Designing a minibinder for an 8-oxo-dGTP diphosphatase

A valine sits on a strand of our target, the 8-oxo-dGTP diphosphatase of a Clostridiales bacterium, where the starting binder touches it from a strand and from two helices. The structures here are computed, and every change in binding is a model's judgment of the interface rather than a measurement.

The target sequence: MSEGHGEILVVAALIAGPPHNGLPTWLLTRRSTPGAGYGQWELPGGKVEPGESPADALVRELQEELSITARIGRRRHVLSYKYPARRVILISFEVESEEKTWQLSVHDEARFVTAAEALTLPLLPADFYLFDDLMN

The starting binder, 92 residues long: MSELERFEADLLEALFGGHEHITFRSPEAIAARIVDYMGEVFRENPDVSIDLALAAIRLVFELLGIDEEEQDRLLAEMREELERLQEEARRQ

Folding the sequences together gives this model.
């Protein structure tokens, strides 16, 4: 997406945890940095920067946020959500990591959740629809 | 803006415009929506270049993180469908 069209490209990681009551779980993280988004839950990820591929962006973001060396797997979703000021296009990838523990930088909690549990948390609209889709 | 860039922008609008939210669960679903949109394009102008369209579609696939092997497979399948749609539009 070029700047000036009101769209931003965002990548997010689907990191599977142990199943809970036979249902898949995914790593969800809670923002702890003061300001916008404080206390909201999100999939780890972030904006794709100019000149970056979506996969490269996700590797960079996971190193920054979780201190992991990620292996980017299958793309799962391309989700678009229109916010008042701009459209977010979110690309989700299955992600594997040799690391099984996280060093959080901008988050104060990381939790494996089912999609149903995620939908009970304060999520950004795009993340909400992503988990709504994962319920199916 | 180049003809290719304009086509790419039109494809993105066709995929995402007019919706508060929309989710594609597979590259095949994205390809299917684009083929459907191209049917509309050919009905309006059946002489639109398929090679130009496929070049723009590849740029969209790159943007959306679809890997090269999947791109090649989808573009080959899409070419066949676009050729049929274009021929149909020319007979109308």
């Amino acid at each position: 997406m070029s700047e000036g069209h009101g769209e931003i490209l965002v990548v997010a990681a689907l990191i599977a945890g142990p199943p809970h009551n036979g249902l898949p779980t995914w790593l969800l993280t809670r923002r702890s940095t003061p300001g916008a988004g404080y206390g909201q839950w999100e999939l780890p990820g972030g904006k794709v920067e100019p000149g970056e591929s979506p996969a490269d962006a996700l590797v960079r973001e996971l190193q920054e946020e979780l201190s992991i060396t990620a292996r980017i797997g299958r793309r799962r979703h391309v989700l678009s959500y229109k916010y008042p000021a701009r459209r977010v296009i979110l690309i989700s990838f299955e992600v594997e990591s040799e690391e099984k523990t996280w060093q959080l930088s901008v988050h104060d909690e990381a939790r494996f959740v089912t999609a149903a549990e995620a939908l009970t948390l304060p999520l950004l609209p795009a993340d909400f629809y992503l988990f709504d889709d994962l319920m199916n | 803006m180049s003809e290719l860039e304009r086509f790419e922008a039109d494809l993105l609008e066709a995929l995402f415009g007019g919706h508060e939210h929309i989710t594609f669960r597979s590259p095949e679903a994205i390809a299917a929506r684009i083929v459907d949109y191209m049917g509309e394009v050919f009905r309006e102008n059946p002489d639109v270049s398929i090679d130009l369209a496929l070049a723009a579609i590849r740029l969209v696939f790159e943007l959306l993180g679809i890997d090269e092997e999947e791109q090649d497979r989808l573009l080959a399948e899409m070419r066949e469908e676009l050729e049929r749609l274009q021929e149909e539009a020319r007979r109308q």

That valine is the target's Val78. The binder's strand runs alongside it, with Glu20, Ile22 and Phe24 making backbone hydrogen bonds to target Lys82, Ser80 and Val78, respectively. Every replacement below is in the binder, and each design is built on and compared with the baseline, the best design so far.

1. In the model, does lysine in place of Gly65 tighten or loosen the complex? It loosens it. This loop glycine grazes target Pro54, Arg75 and Ile91, whereas lysine keeps only the slight contact with Arg75. A long, positive side chain may be unwelcome beside an arginine, or the loop may need glycine's flexibility. We keep glycine.

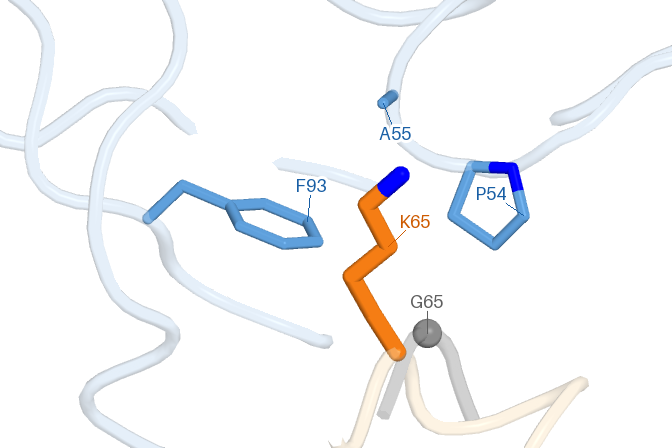
Lysine in place of Gly65 near target Pro54, Ala55 and Phe93, with the old side chain gray, the new one orange and the target's residues blue. Each close-up shows one of several predicted models, with close polar atoms joined by dashes; the discussion ignores those that don't recur across predictions.

2. Is the design with isoleucine in place of Thr23 and tyrosine in place of Phe24 predicted to bind more strongly than the baseline? Yes, more strongly. On the binder's strand, threonine rests against target His77, while isoleucine meets Leu79 and Asp133, plausibly a better hydrophobic fit with the leucine. Tyrosine keeps the backbone bond to Val78, and binder Glu20 loses its side contact with target Tyr81. We cannot divide the credit, and both replacements enter the baseline.

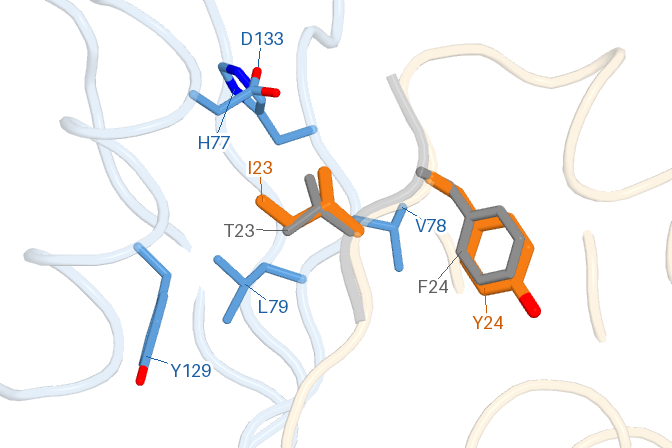
Isoleucine in place of Thr23 and tyrosine in place of Phe24, with target His77, Val78, Leu79, Tyr129 and Asp133.

3. Would you expect valine in place of Leu12, together with phenylalanine in place of Glu20, to improve on the baseline? The prediction is a step backward. Position 12, in the first helix, goes from no steady target contact to brushing Glu7. Loop position 20 keeps its backbone bond to target Lys82, but the ring finds no new partner, and binder Arg25 stops nestling against target Asp133. Either replacement could be responsible.

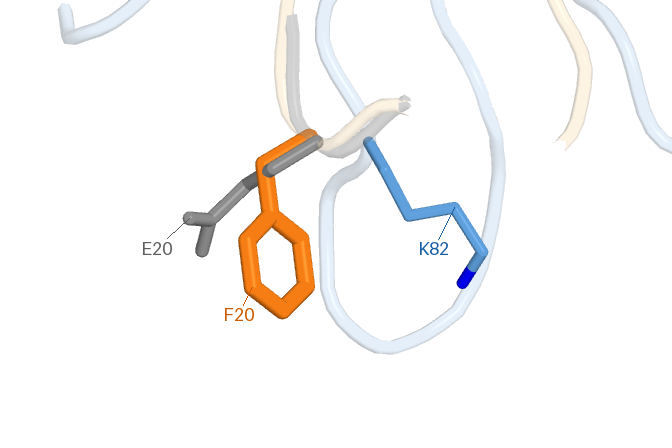
Phenylalanine in place of Glu20, beside target Lys82.

4. What about aspartate in place of Glu13: is it worth making? Not for binding, where no change is expected. Neither acid has a steady target contact from this spot in the first helix, and the charge is conserved. Glutamate stays.

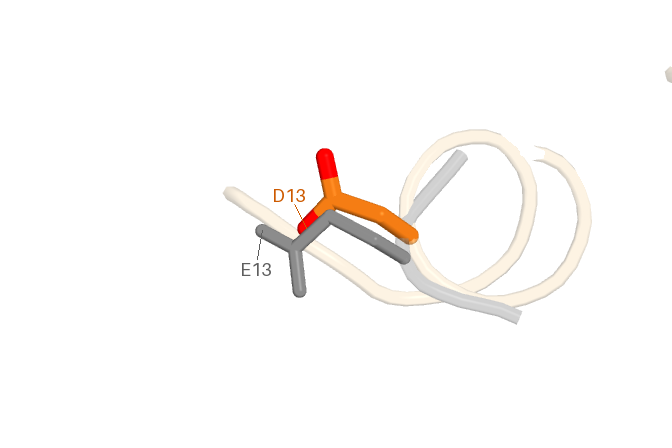
Aspartate in place of Glu13, with no target residue close enough to draw.

5. Tighter or looser binding with methionine in place of Leu64? Looser, the model says. From the third helix, leucine lightly touches target Arg75, Val78, Ile89 and Ile91. Methionine loses Val78 and Ile89 and brushes Pro54 instead, which suggests that leucine's branched shape better suits this hydrophobic patch.

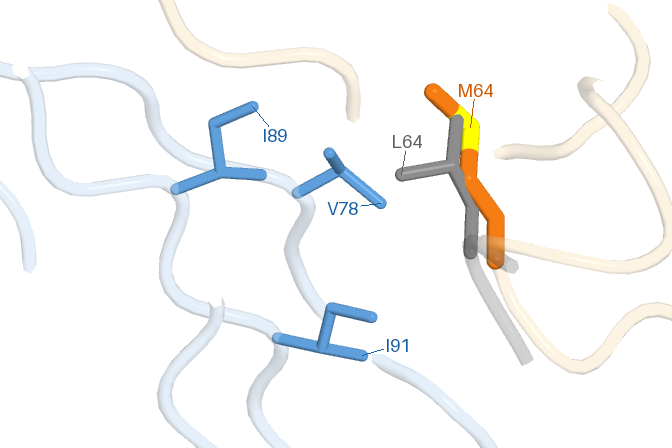
Methionine in place of Leu64, with target Val78, Ile89 and Ile91.

6. Would the design with valine in place of Ile50 bind the target better or worse than the baseline? Neither; it is predicted to be about the same. Both side chains sit in the third helix without steady target contact, so trimming one carbon seems to matter little. The baseline stands.

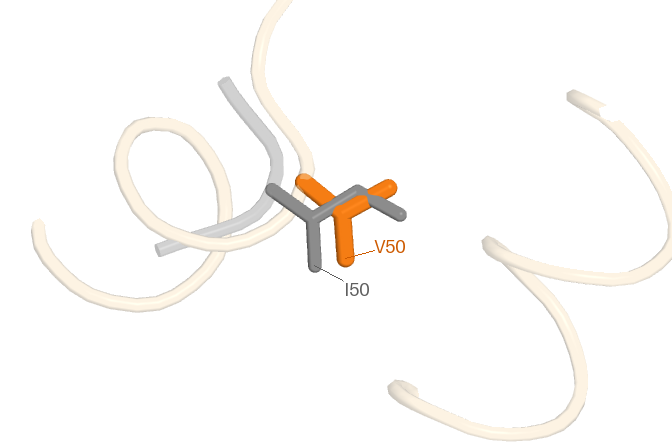
Valine in place of Ile50, with no target residue near enough to show.

7. Do glutamine in place of Tyr24 and lysine in place of Ile66 tighten or loosen the modelled complex? They loosen it greatly. In the baseline, the tyrosine's backbone bonds to target Val78 and the loop isoleucine grazes Arg75. With both made polar, the model cannot place the binder reliably, so we have no new contacts to interpret.

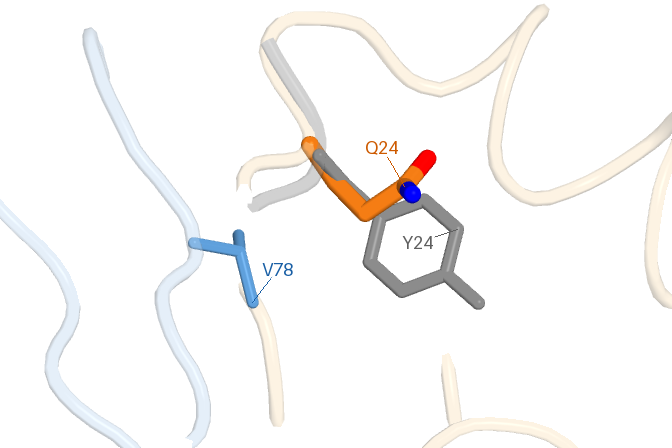
Glutamine in place of Tyr24, with target Val78.

8. Is the binder stronger with arginine in place of Tyr24 and glutamate in place of Pro27? No, it is predicted to be far weaker. Glutamate, in the second helix, keeps proline's contact with target Arg75 and adds a salt bridge to it, while arginine preserves the backbone bond to Val78. Losing the ring at 24 may outweigh the new charge pair, though this design cannot separate the two.

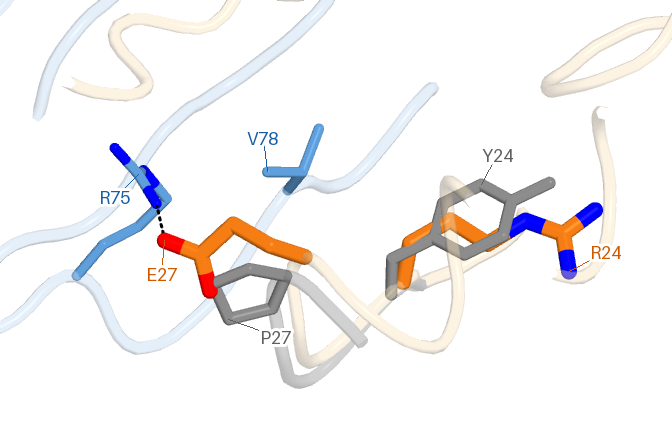
Arginine in place of Tyr24 and glutamate in place of Pro27, with target Arg75 and Val78.

9. Can you say whether tyrosine in place of Leu64 is predicted to be an improvement? It is a large step backward. Leucine's light touches give way to a ring pressed against target Leu9, Val78, Ile89 and Ile91, and the backbone of binder Gly65 gains a hydrogen bond to target Arg75. However, binder Leu63 loses its hold on Leu9. The ring may be too bulky, displacing its neighbor even as it adds contact.

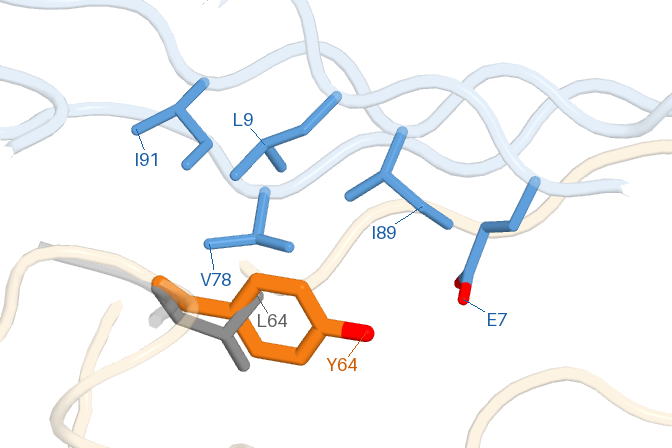
Tyrosine in place of Leu64, with target Glu7, Leu9, Val78, Ile89 and Ile91.

10. Is it worth combining tyrosine in place of Ile30 with methionine in place of Leu64? Probably not; binding is predicted to fall sharply. In the second helix, tyrosine keeps isoleucine's contact with target Val78 and adds a hydrogen bond to Arg75. Methionine settles against Val78 but gives up leucine's other light contacts. Methionine alone costs less, so the ring probably adds to the harm, perhaps by crowding.

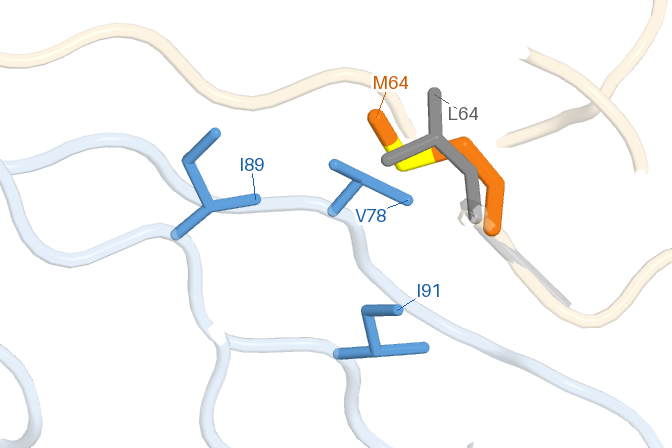
Methionine in place of Leu64, shown with target Val78, Ile89 and Ile91.

11. Tighter or looser with tyrosine in place of His19? Neither, really, in the prediction. This loop residue bonds to target Arg87 through its backbone, which tyrosine supplies equally well. Histidine stays.

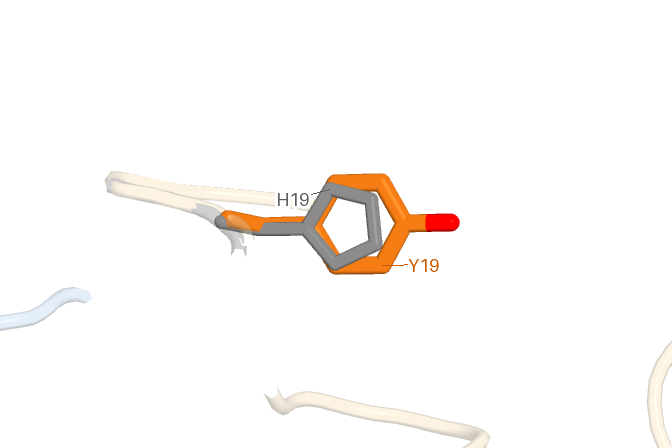
Tyrosine in place of His19, with no target residue close enough to draw.

12. Would glutamine in place of Tyr24, on its own, bind better or worse than the baseline? Far worse, by prediction. The backbone bond to target Val78 survives, but binder Arg25 no longer lies snugly against target Asp133. The side chain evidently matters, perhaps because a ring supports the strand against the rest of the binder. This replacement alone could account for the large loss in design 7.

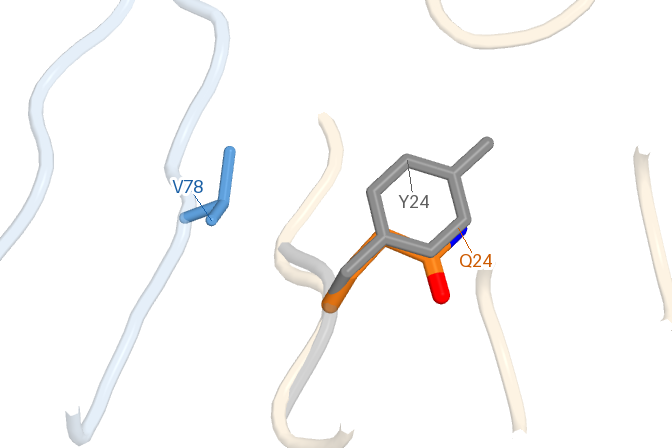
Glutamine in place of Tyr24, next to target Val78.

13. Does proline in place of Glu20 tighten or loosen the computed complex? It loosens it. The backbone bond to target Lys82 remains, so the contacts do not explain the loss. Like phenylalanine earlier, proline removes a negative charge near that lysine, which might contribute.

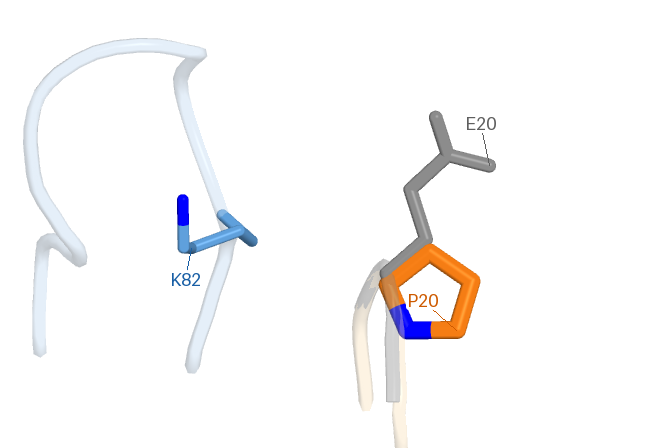
Proline in place of Glu20, beside target Lys82.

14. Is the design with isoleucine in place of Tyr24 a stronger binder? No, it is predicted to be weaker. Again the backbone bond to target Val78 holds while binder Arg25 loses its close fit with target Asp133. The penalty is smaller than with glutamine, suggesting that a hydrophobic side chain recovers part of what the ring provides.

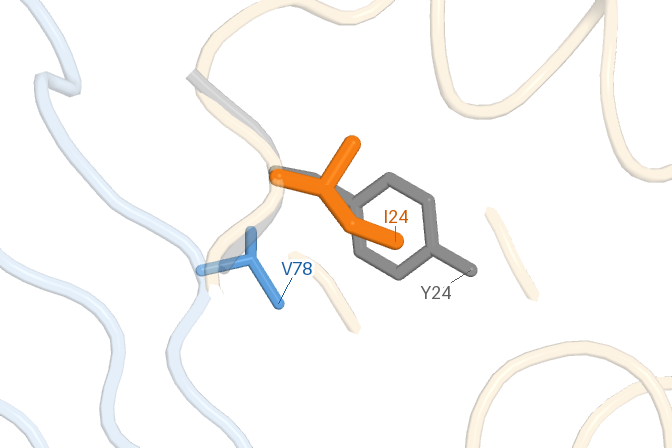
Isoleucine in place of Tyr24, next to target Val78.

15. Should we expect an improvement from asparagine in place of His21 and phenylalanine in place of Tyr24? No, the model gives a step backward. On the strand, asparagine retains histidine's contacts with target Tyr81 and Tyr129, and adds hydrogen bonds to Tyr129 and the Lys82 backbone. Yet binder Glu20 loses its own backbone bond to Lys82, while phenylalanine keeps the one to Val78. Disturbed strand pairing is a plausible cause, but the missing hydroxyl at 24 could also count.

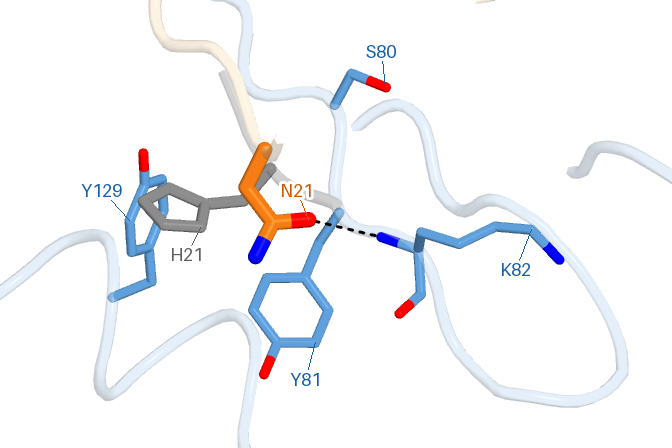
Asparagine in place of His21, with target Ser80, Tyr81, Lys82 and Tyr129.

16. Are tryptophan in place of Ile30 and valine in place of Leu64 worth making? Probably not; a steep fall in binding is predicted. Tryptophan lies against target Val78, as isoleucine does. Valine meets Val78 too, but loses leucine's reach to Arg75, Ile89 and Ile91. Excess bulk at 30, short reach at 64, or both may be responsible.

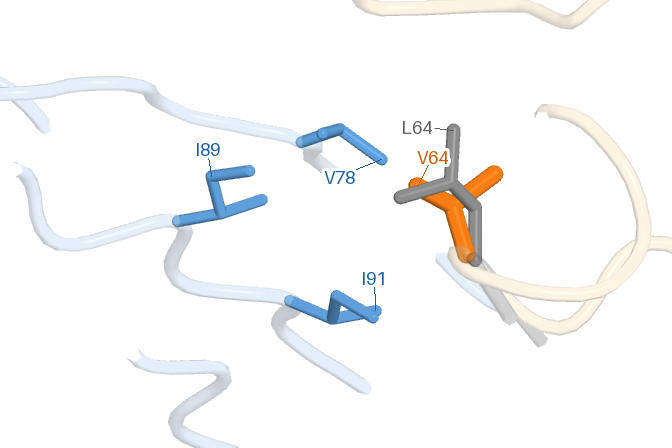
Valine in place of Leu64, with target Val78, Ile89 and Ile91.

17. Tighter or looser binding with glycine in place of Pro27? Tighter, according to the model. Proline presses against target Arg75, whereas glycine only skims it. Reduced contact does not itself explain a gain, but a more flexible backbone in the second helix may let the neighboring strand settle. Glycine joins the baseline.

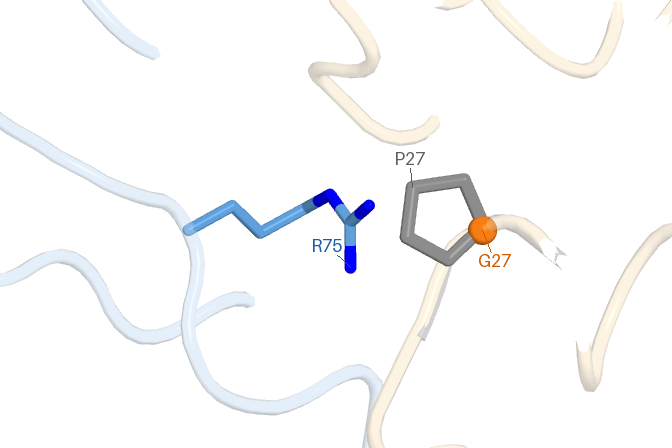
Glycine in place of Pro27, beside target Arg75.

18. With aspartate in place of both Glu5 and Tyr24, would the design hold the target more or less firmly than the baseline? Less firmly, in the prediction. Position 5, in the first helix, goes from no steady target contact to grazing Ser2, and position 24 keeps its backbone bond to target Val78. Given the earlier designs, the lost ring is the likelier cause, though it is not isolated here.

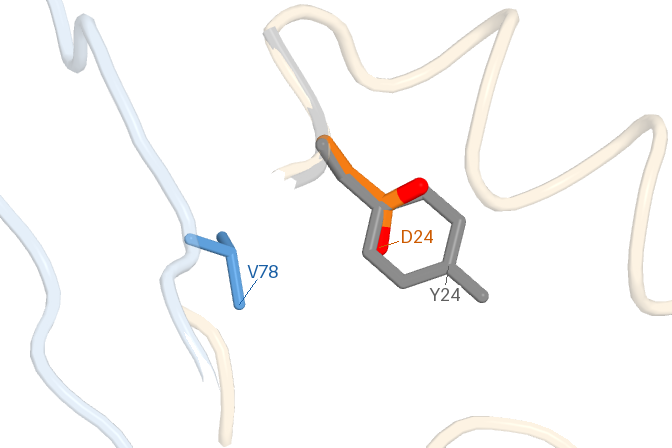
Aspartate in place of Tyr24, next to target Val78.

19. In the model, do glutamine in place of His19 and glutamine in place of His21 tighten or loosen the complex? They loosen it. Position 19 keeps its backbone bond to target Arg87, and position 21 still meets Tyr81 and Tyr129, but binder Phe16 no longer rests against Arg87. Histidine's flat ring may suit the two tyrosines better, although either replacement could be at fault.

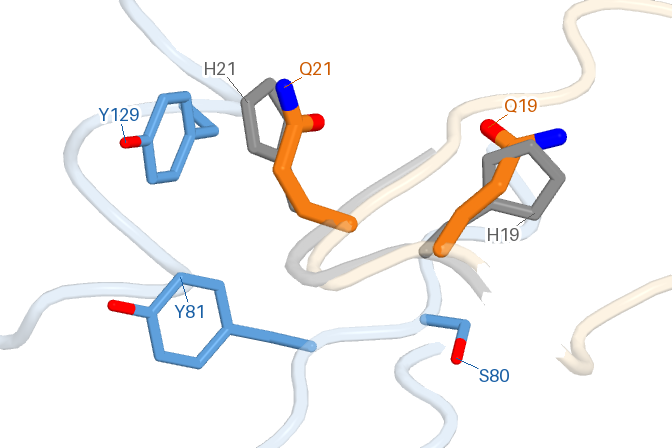
Glutamine in place of both His19 and His21, with target Ser80, Tyr81 and Tyr129.

The best overall is design 17, carrying Ile23, Tyr24 and Gly27. It is predicted to bind far better than the starting binder, with a confidently modelled interface.

Its sequence: MSELERFEADLLEALFGGHEHIIYRSGEAIAARIVDYMGEVFRENPDVSIDLALAAIRLVFELLGIDEEEQDRLLAEMREELERLQEEARRQ

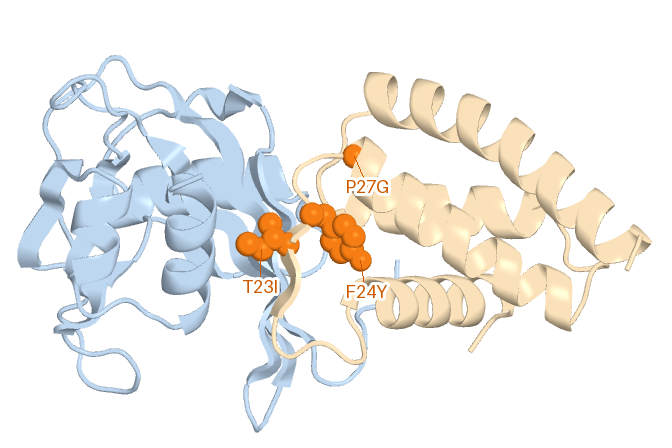
The final complex, with the target pale blue, the binder pale orange and the side chains that differ from the start as orange spheres.

What does this target want? The predictions favor a binder whose backbone at 20, 22 and 24 pairs with target Lys82, Ser80 and Val78. Along that stretch they favor glutamate at 20, histidine at 21 against the target's tyrosines, isoleucine at 23 against target Leu79, and an aromatic ring at 24, with tyrosine the best supported. Binder Phe16, in contact with target Val78, Ser80, Arg87 and Ile89, Arg25, salt-bridged to target Asp133, and Leu63, against target Met1 and Leu9, also carry the interface, though none is tested by replacement.

Around target Val78, the predictions favor medium-sized, branched hydrophobic side chains, the binder's Ile30 and Leu64, with glycines nearby at 27 and 65. Positions 13, 19 and 50 tolerate the replacements tried. The predictions argue against losing the ring at 24, adding bulky rings at 30 or 64, and putting proline at 20 or lysine at 65. They also caution against trusting an extra hydrogen bond or salt bridge, since several designs gain one and are still predicted to bind less well.